Designing a minibinder for a Flavihumibacter HPt domain-containing protein

Target sequence: MQATSTRAFQLNTAFDVSFLMEMHDSDLSAISAILVTSSQQIAEELDRYMILAQKGDCSELKRRVHLVKPLWGYCGLPQMQMKYQLLEHFLEENPPLEKMLYRLQQEHDQIQEGINLINQEALRIHEYLKQPAS

Starting binder sequence: SREERREFMYMVAAVARRAMEILGGDSADAAAEALRELEESDLEDGAFQERLAEIVEPQIEDLSESGNELQDLAGRLLRKLLDKLAAL

Predicted starting complex, target first:
């Protein structure tokens, strides 16, 4: 049996780990807090997108996408920020309702996967931080 | 050590630039460009740190006055990093 060594917690490499660790000065509790707050806000916004699209309120939908966009970046998921930048650009062209609904349906699972990834990481951090020092 | 302080100093500049790039907008983009130029400069540590603070301090104020909870948090984090750098 090989001797085990103590391992420091390592963030999931799906995230921009260097940004998260550097921005928070390696404070995992702070990282967990921003992940929880951001995933809750993003999930609430996602629930609104189809409603806004059905109302024909493309301008409001674009505005809300714009406001969420940097949340992804600050969570260390720049690929999701880029996805929202492309979605915002799509909405700037005032697409007809049919195309808008189709695009939102296509994006939904990937956005939900991003939310799930954030929640899973926040939970991993939380469980690590609960471990007794002794 | 002096090497560790210098590494931290450059890390703070890079993190601040990346935070401004994420935020976007005319003011944040100008700050990000100034930080990129600073990162590429040959300034001595003292002058580098002074220039870093000069670029980032107004951004921290703007973030804290934004009324946006995430931007306010980002401002507080950058403040902590600058304060830690100043204490080294």
């Amino acid at each position: 049996m090989q001797a085990t060594s103590t391992r420091a917690f390592q963030l999931n490499t799906a995230f921009d780990v260097s940004f998260l660790m550097e921005m928070h000065d390696s404070d995992l509790s702070a990282i967990s807090a921003i992940l929880v707050t951001s995933s809750q806000q993003i999930a609430e916004e996602l629930d609104r997108y189809m409603i806004l699209a059905q109302k024909g309120d493309c301008s409001e939908l674009k505005r809300r996408v714009h406001l969420v966009k940097p949340l992804w970046g600050y969570c260390g998921l720049p690929q999701m920020q880029m996805k929202y930048q492309l979605l915002e650009h799509f909405l700037e062209e005032n697409p007809p309702l049919e195309k808008m609904l189709y695009r939102l349906q296509q994006e939904h699972d990937q956005i939900q996967e991003g939310i799930n990834l954030i929640n899973q990481e926040a939970l991993r951090i939380h469980e690590y931080l609960k471990q007794p020092a002794s | 050590s002096r090497e560790e302080r210098r590494e931290f100093m450059y890390m703070v500049a890079a993190v601040a630039r990346r935070a401004m790039e994420i935020l976007g907008g005319d003011s944040a983009d100008a700050a990000a460009e100034a930080l990129r130029e600073l990162e590429e400069s040959d300034l001595e540590d003292g002058a580098f740190q002074e220039r870093l603070a000069e670029i980032v301090e107004p951004q921290i104020e703007d973030l804290s006055e934004s009324g946006n909870e995430l931007q306010d948090l980002a401002g507080r984090l950058l403040r902590k990093l600058l304060d830690k750098l100043a204490a080294l």

The structures and outcomes described here come from a computational model, and although plausible, none has been verified by measurement.

Round 1. What does p.Arg18Thr, in the binder's helix 1, do to the starting design? Prediction: The variant ranks worse, so the start remains the incumbent, the best design so far. Arg18 forms a salt bridge with target Asp16 and rests against target Phe19. Short, neutral threonine probably replaces neither contact, though the variant cannot be placed reliably.

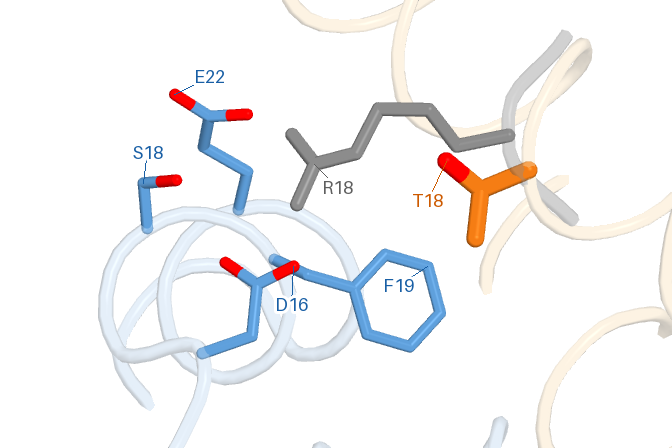
p.Arg18Thr overlaid on the earlier pose, with the old side chain gray, the new one orange, and target Asp16, Ser18, Phe19 and Glu22 blue. The close-ups each come from a single predicted structure, whose polar contacts are dashed; the text counts only contacts that most of the models share.

Round 2. How does p.Leu77Val fare in helix 4? Prediction: A weaker binder is expected. Leu77 lies against target Met23 and His24. The variant's position is uncertain, but valine, one carbon shorter, may not reach them.

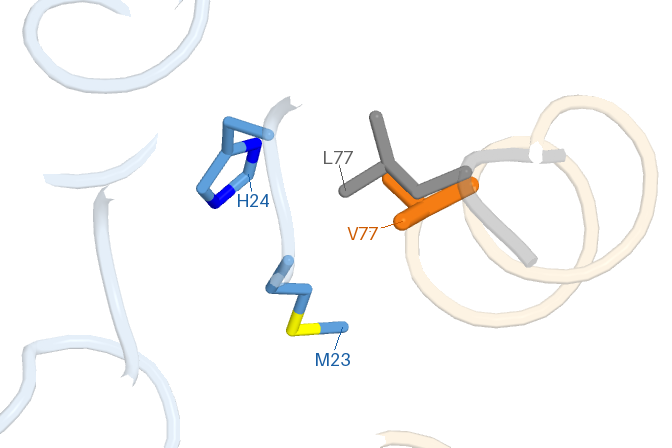
p.Leu77Val with target Met23 and His24.

Round 3. What follows from p.Ile22Glu in helix 1? Prediction: Computed affinity falls. Ile22 nestles among target Phe19, Pro70, Gly73 and Tyr74, while its backbone hydrogen-bonds to target Gln81. No dependable binding mode emerges for the variant, but burying a charge in this largely nonpolar patch is probably costly.

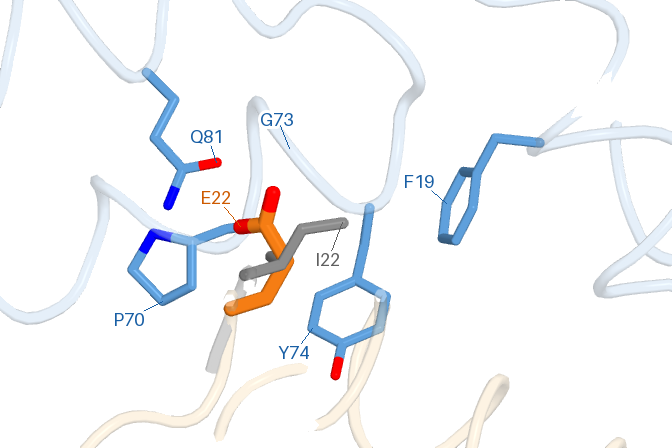
p.Ile22Glu overlaid on the earlier pose, with target Phe19, Pro70, Gly73, Tyr74 and Gln81.

Round 4. What does p.Met11Leu do in helix 1? Prediction: The mutation is computed to be unfavorable. Met11 leans on target Glu22. Branched leucine might fit differently from flexible methionine, but the new contacts are too uncertain to explain the result.

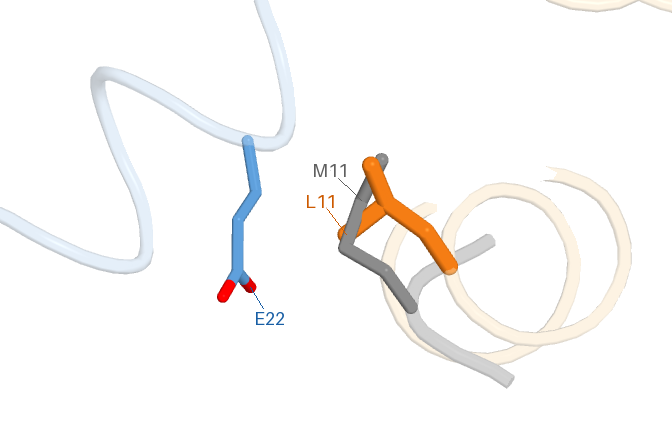
p.Met11Leu with target Glu22.

Round 5. How do p.Val15Lys and p.Leu23Ile fare together in helix 1? Prediction: The pair ranks worse. Val15 sits against target Glu22 and Met23, whereas Leu23 only grazes target Tyr74. Lysine may disrupt valine's nonpolar contact, but the variant's geometry is unclear and neither mutation is tested alone.

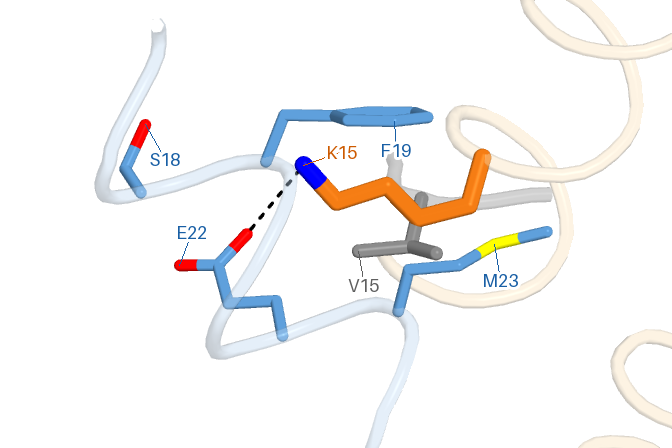
p.Val15Lys with target Ser18, Phe19, Glu22 and Met23.

Round 6. What is the effect of p.Lys84Met in helix 4? Prediction: Modelled affinity is lower. Lys84 forms a salt bridge with target Asp25. Uncharged methionine cannot do so, a likely reason even though the model does not settle on an arrangement.

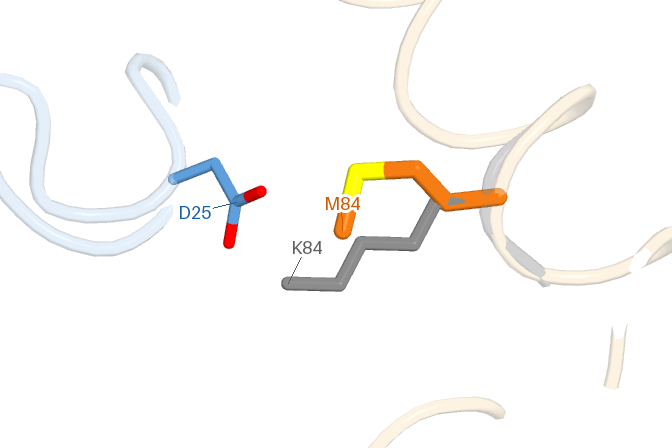
p.Lys84Met overlaid on the earlier pose, with target Asp25.

Round 7. How does p.Ile22Leu compare with the incumbent? Prediction: It is expected to be a weaker binder. Leucine keeps isoleucine's size and nonpolar character but branches differently, suggesting that shape matters in the patch around target Phe19 and Tyr74. Its own contacts remain unresolved.

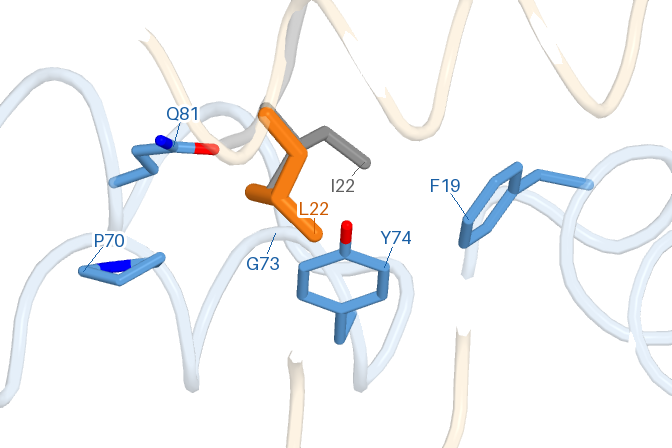
p.Ile22Leu overlaid on the earlier pose, with target Phe19, Pro70, Gly73, Tyr74 and Gln81.

Round 8. What happens with p.Ala74Ile in helix 4? Prediction: Computed affinity rises sharply, and the variant becomes the incumbent. Binder Ala74 touches only target Tyr74, while isoleucine also reaches target Met23. The larger hydrophobic side chain probably fills space that alanine leaves empty between them.

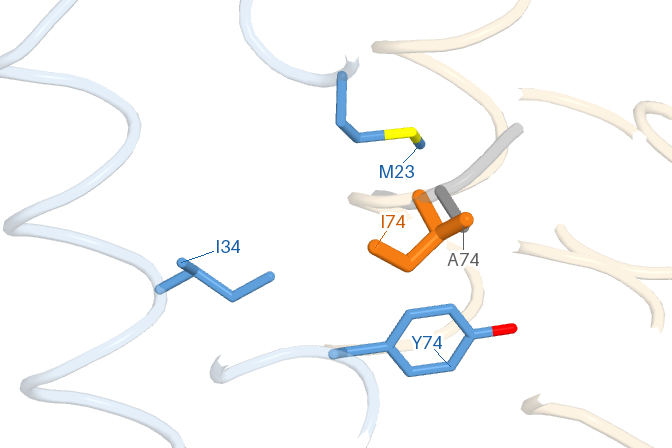
p.Ala74Ile with target Met23, Ile34 and Tyr74.

Round 9. What comes of combining p.Ala14Arg in helix 1 with p.Leu70Val in helix 4? Prediction: The pair ranks better, and both are carried forward. Ala14 has no consistent partner, whereas arginine forms a salt bridge with target Glu22. Val70 keeps leucine's contacts with target Leu71 and Tyr74 but trades target Ile34 for Thr37 and Ser38. Elsewhere, binder Glu69 meets target Thr37, binder Leu77 meets target Ile34, and binder Lys80 pairs with target Asp27. Charge pairing and repacking may both help, but their shares cannot be separated.

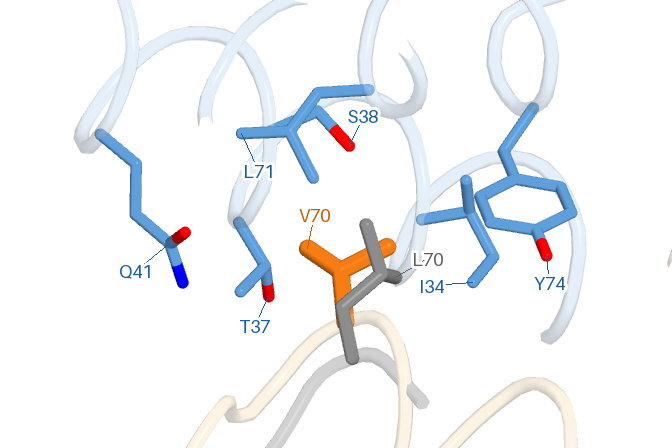
p.Leu70Val with target Ile34, Thr37, Ser38, Gln41, Leu71 and Tyr74.

Round 10. What does p.Met11Leu do on this incumbent? Prediction: The ranking is about the same, and Met11 stays. Both side chains rest on target Glu22. The contrast with round 4 suggests that an interface with more support elsewhere can absorb this swap.

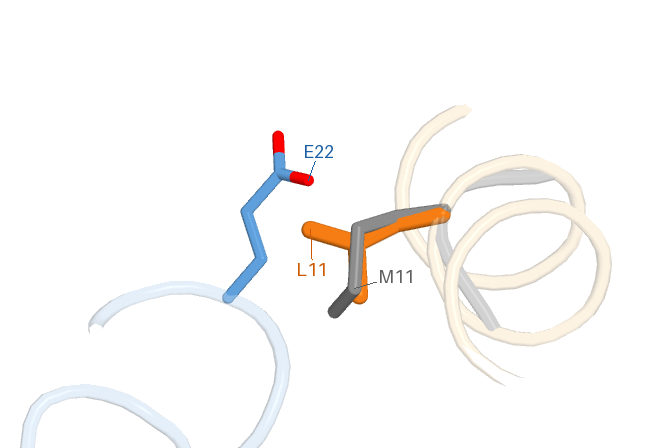
p.Met11Leu beside target Glu22.

Round 11. How does p.Leu23Met fare? Prediction: Modelled affinity is essentially unchanged, and the incumbent stands. Like leucine, methionine only brushes target Pro70 and Tyr74, so another long nonpolar chain seems to add little. Binder Leu77 loses its contact with target Ile34 at no evident cost.

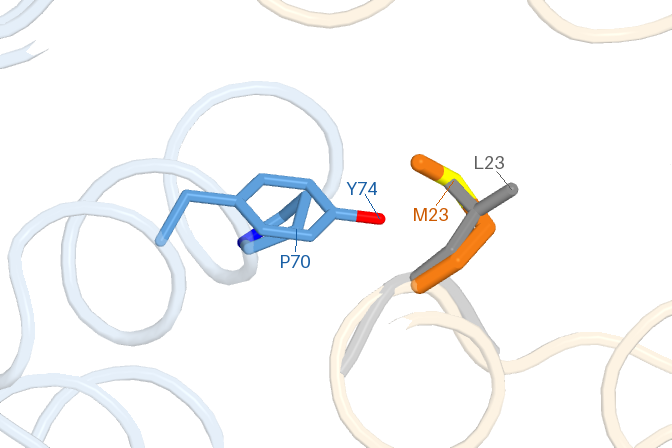
p.Leu23Met with target Pro70 and Tyr74.

Round 12. What results from p.Ala19Phe in helix 1 with p.Leu78Ile in helix 4? Prediction: A much weaker binder is expected. The backbone of Ala19 hydrogen-bonds to target Tyr74; phenylalanine instead presses against target Met23 and Tyr74. Ile78 lacks leucine's contact with target Met23, and binder Leu77 parts from target Ile34. Crowding by the ring, lost packing, or both could be responsible.

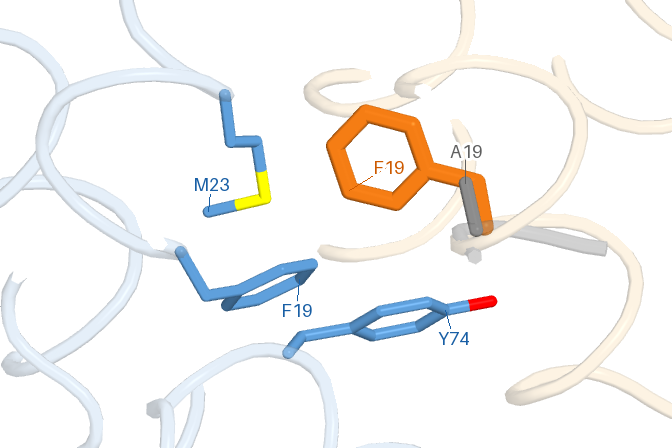
p.Ala19Phe with target Phe19, Met23 and Tyr74.

Round 13. What about p.Leu23His together with p.Leu81Ile in helix 4? Prediction: The combination is computed to be unfavorable. His23, like leucine, just skims target Pro70 and Tyr74. Leu81 lightly touches target Glu22, Met23 and Asp25, and isoleucine retains only the touch on Met23. Binder Leu77 also loses target Ile34, and binder Lys80 its salt bridge with target Asp27. The cost may therefore be indirect, and cannot be assigned to either mutation.

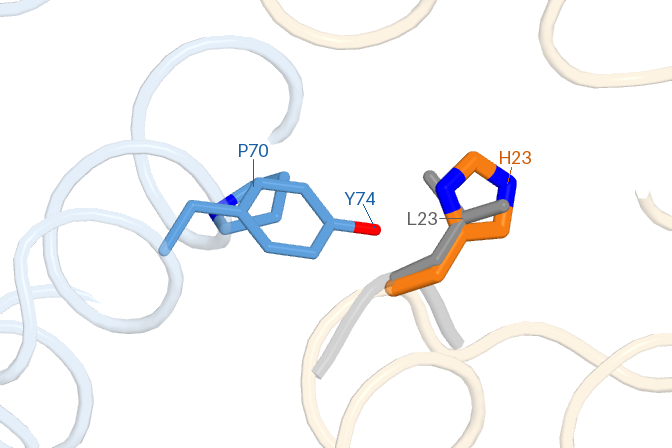
p.Leu23His with target Pro70 and Tyr74.

Round 14. What is the effect of p.Leu23Thr? Prediction: Computed affinity is higher, making this the incumbent. Leucine's glancing contacts give way to a hydrogen bond with target Tyr74. That tyrosine also gains packing and a hydrogen bond from binder Gln71, while losing its bond to the backbone of binder Ala19. Compact threonine seems to position a polar group in a way that leucine, isoleucine, methionine and histidine do not.

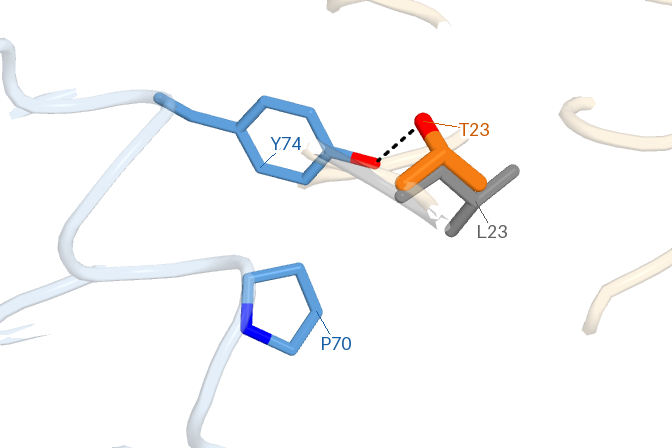
p.Leu23Thr with target Pro70 and Tyr74.

Round 15. How does p.Arg18Tyr compare? Prediction: It ranks far worse. Tyrosine gives up arginine's contacts with target Asp16 and Phe19, instead lying against target Pro70 and Tyr74 and hydrogen-bonding to target Gln81. The binder shifts: its Phe8 and Met11 gain contacts, but its Arg14 and Val15 lose target Glu22, and its Ile22 loses target Phe19. Together with round 1, this suggests that the Arg18 salt bridge helps hold helix 1 in place.

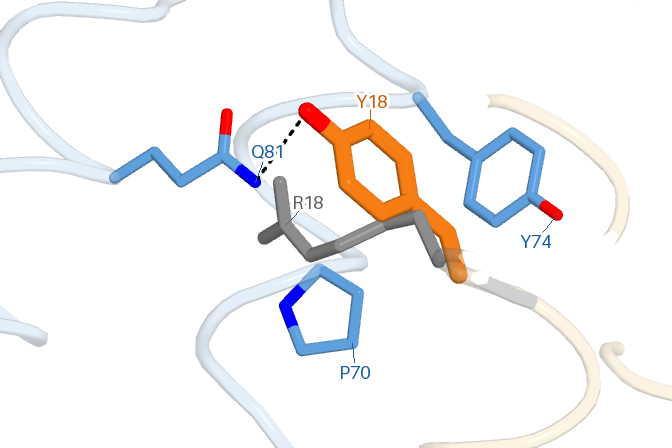
p.Arg18Tyr with target Pro70, Tyr74 and Gln81, the old binder overlaid on the new pose.

Round 16. What happens with p.Ala19Arg? Prediction: Modelled affinity falls steeply. Ala19 makes only faint contact with target Phe19 and Tyr74. Arginine lies against target Met23 and hydrogen-bonds to its backbone, but binder Leu77 leaves target Met23 and His24 for Ala30. As may happen in round 12, bulk here appears to disturb helix 4's packing.

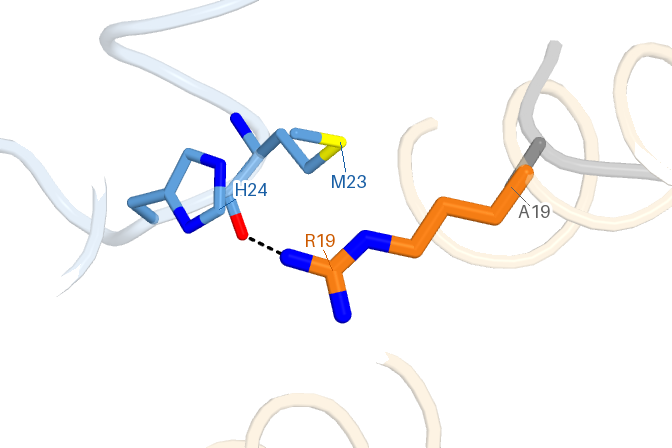
p.Ala19Arg with target Met23 and His24.

Round 17. What does p.Ile22Tyr do? Prediction: It ranks about level with the incumbent, so Ile22 stays. Tyrosine keeps target Phe19, Gly73 and Tyr74 and the backbone bond to target Gln81, while exchanging packing on target Pro70 for Pro78 and Gln81. Binder Val15 also reaches target Phe19. The gains and the loss appear to balance.

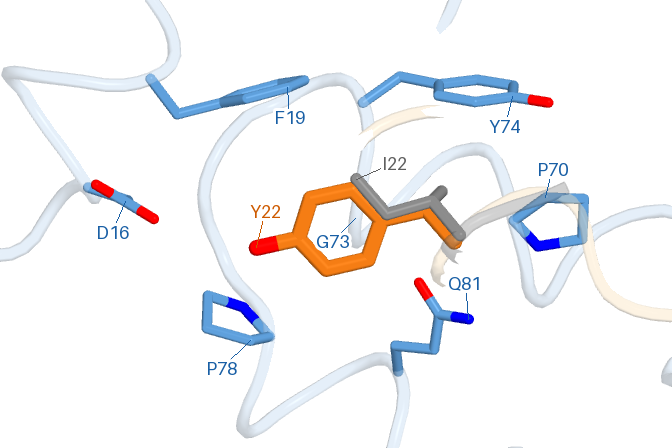
p.Ile22Tyr with target Phe19, Pro70, Gly73, Tyr74, Pro78 and Gln81.

The best design overall comes from round 14 and carries p.Ala14Arg, p.Leu23Thr, p.Leu70Val and p.Ala74Ile. It is expected to be a far stronger binder than the start.

Final binder sequence: SREERREFMYMVARVARRAMEITGGDSADAAAEALRELEESDLEDGAFQERLAEIVEPQIEDLSESGNEVQDLIGRLLRKLLDKLAAL

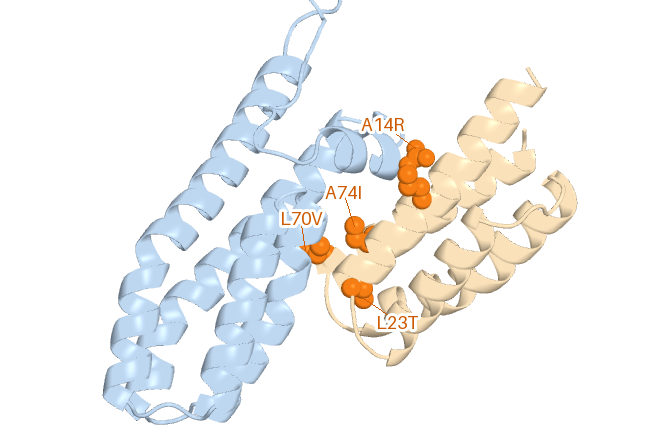
The final complex, with the target pale blue, the binder pale orange, and side chains that differ from the start as orange spheres.

Against this target, the predictions favor hydrophobic packing from binder helices 1 and 4 over target Phe19, Met23, Ile34 and Tyr74. Isoleucine at binder position 74 gives the clearest gain, within a surface that includes binder Val15, Ile22, Val70, Leu73, Leu77 and Leu78. Tyrosine is also tolerated at binder position 22, while position 23 does best with threonine, hydrogen-bonded to target Tyr74.

Around that core, the predictions favor positive side chains facing acidic ones: binder Arg18 with target Asp16, binder Lys84 with target Asp25, and possibly binder Arg14, never tested alone, with target Glu22. In the binder, they argue against removing the charge at 18 or 84, replacing small Ala19 with a bulky residue, shortening Leu77, or putting glutamate or leucine at 22.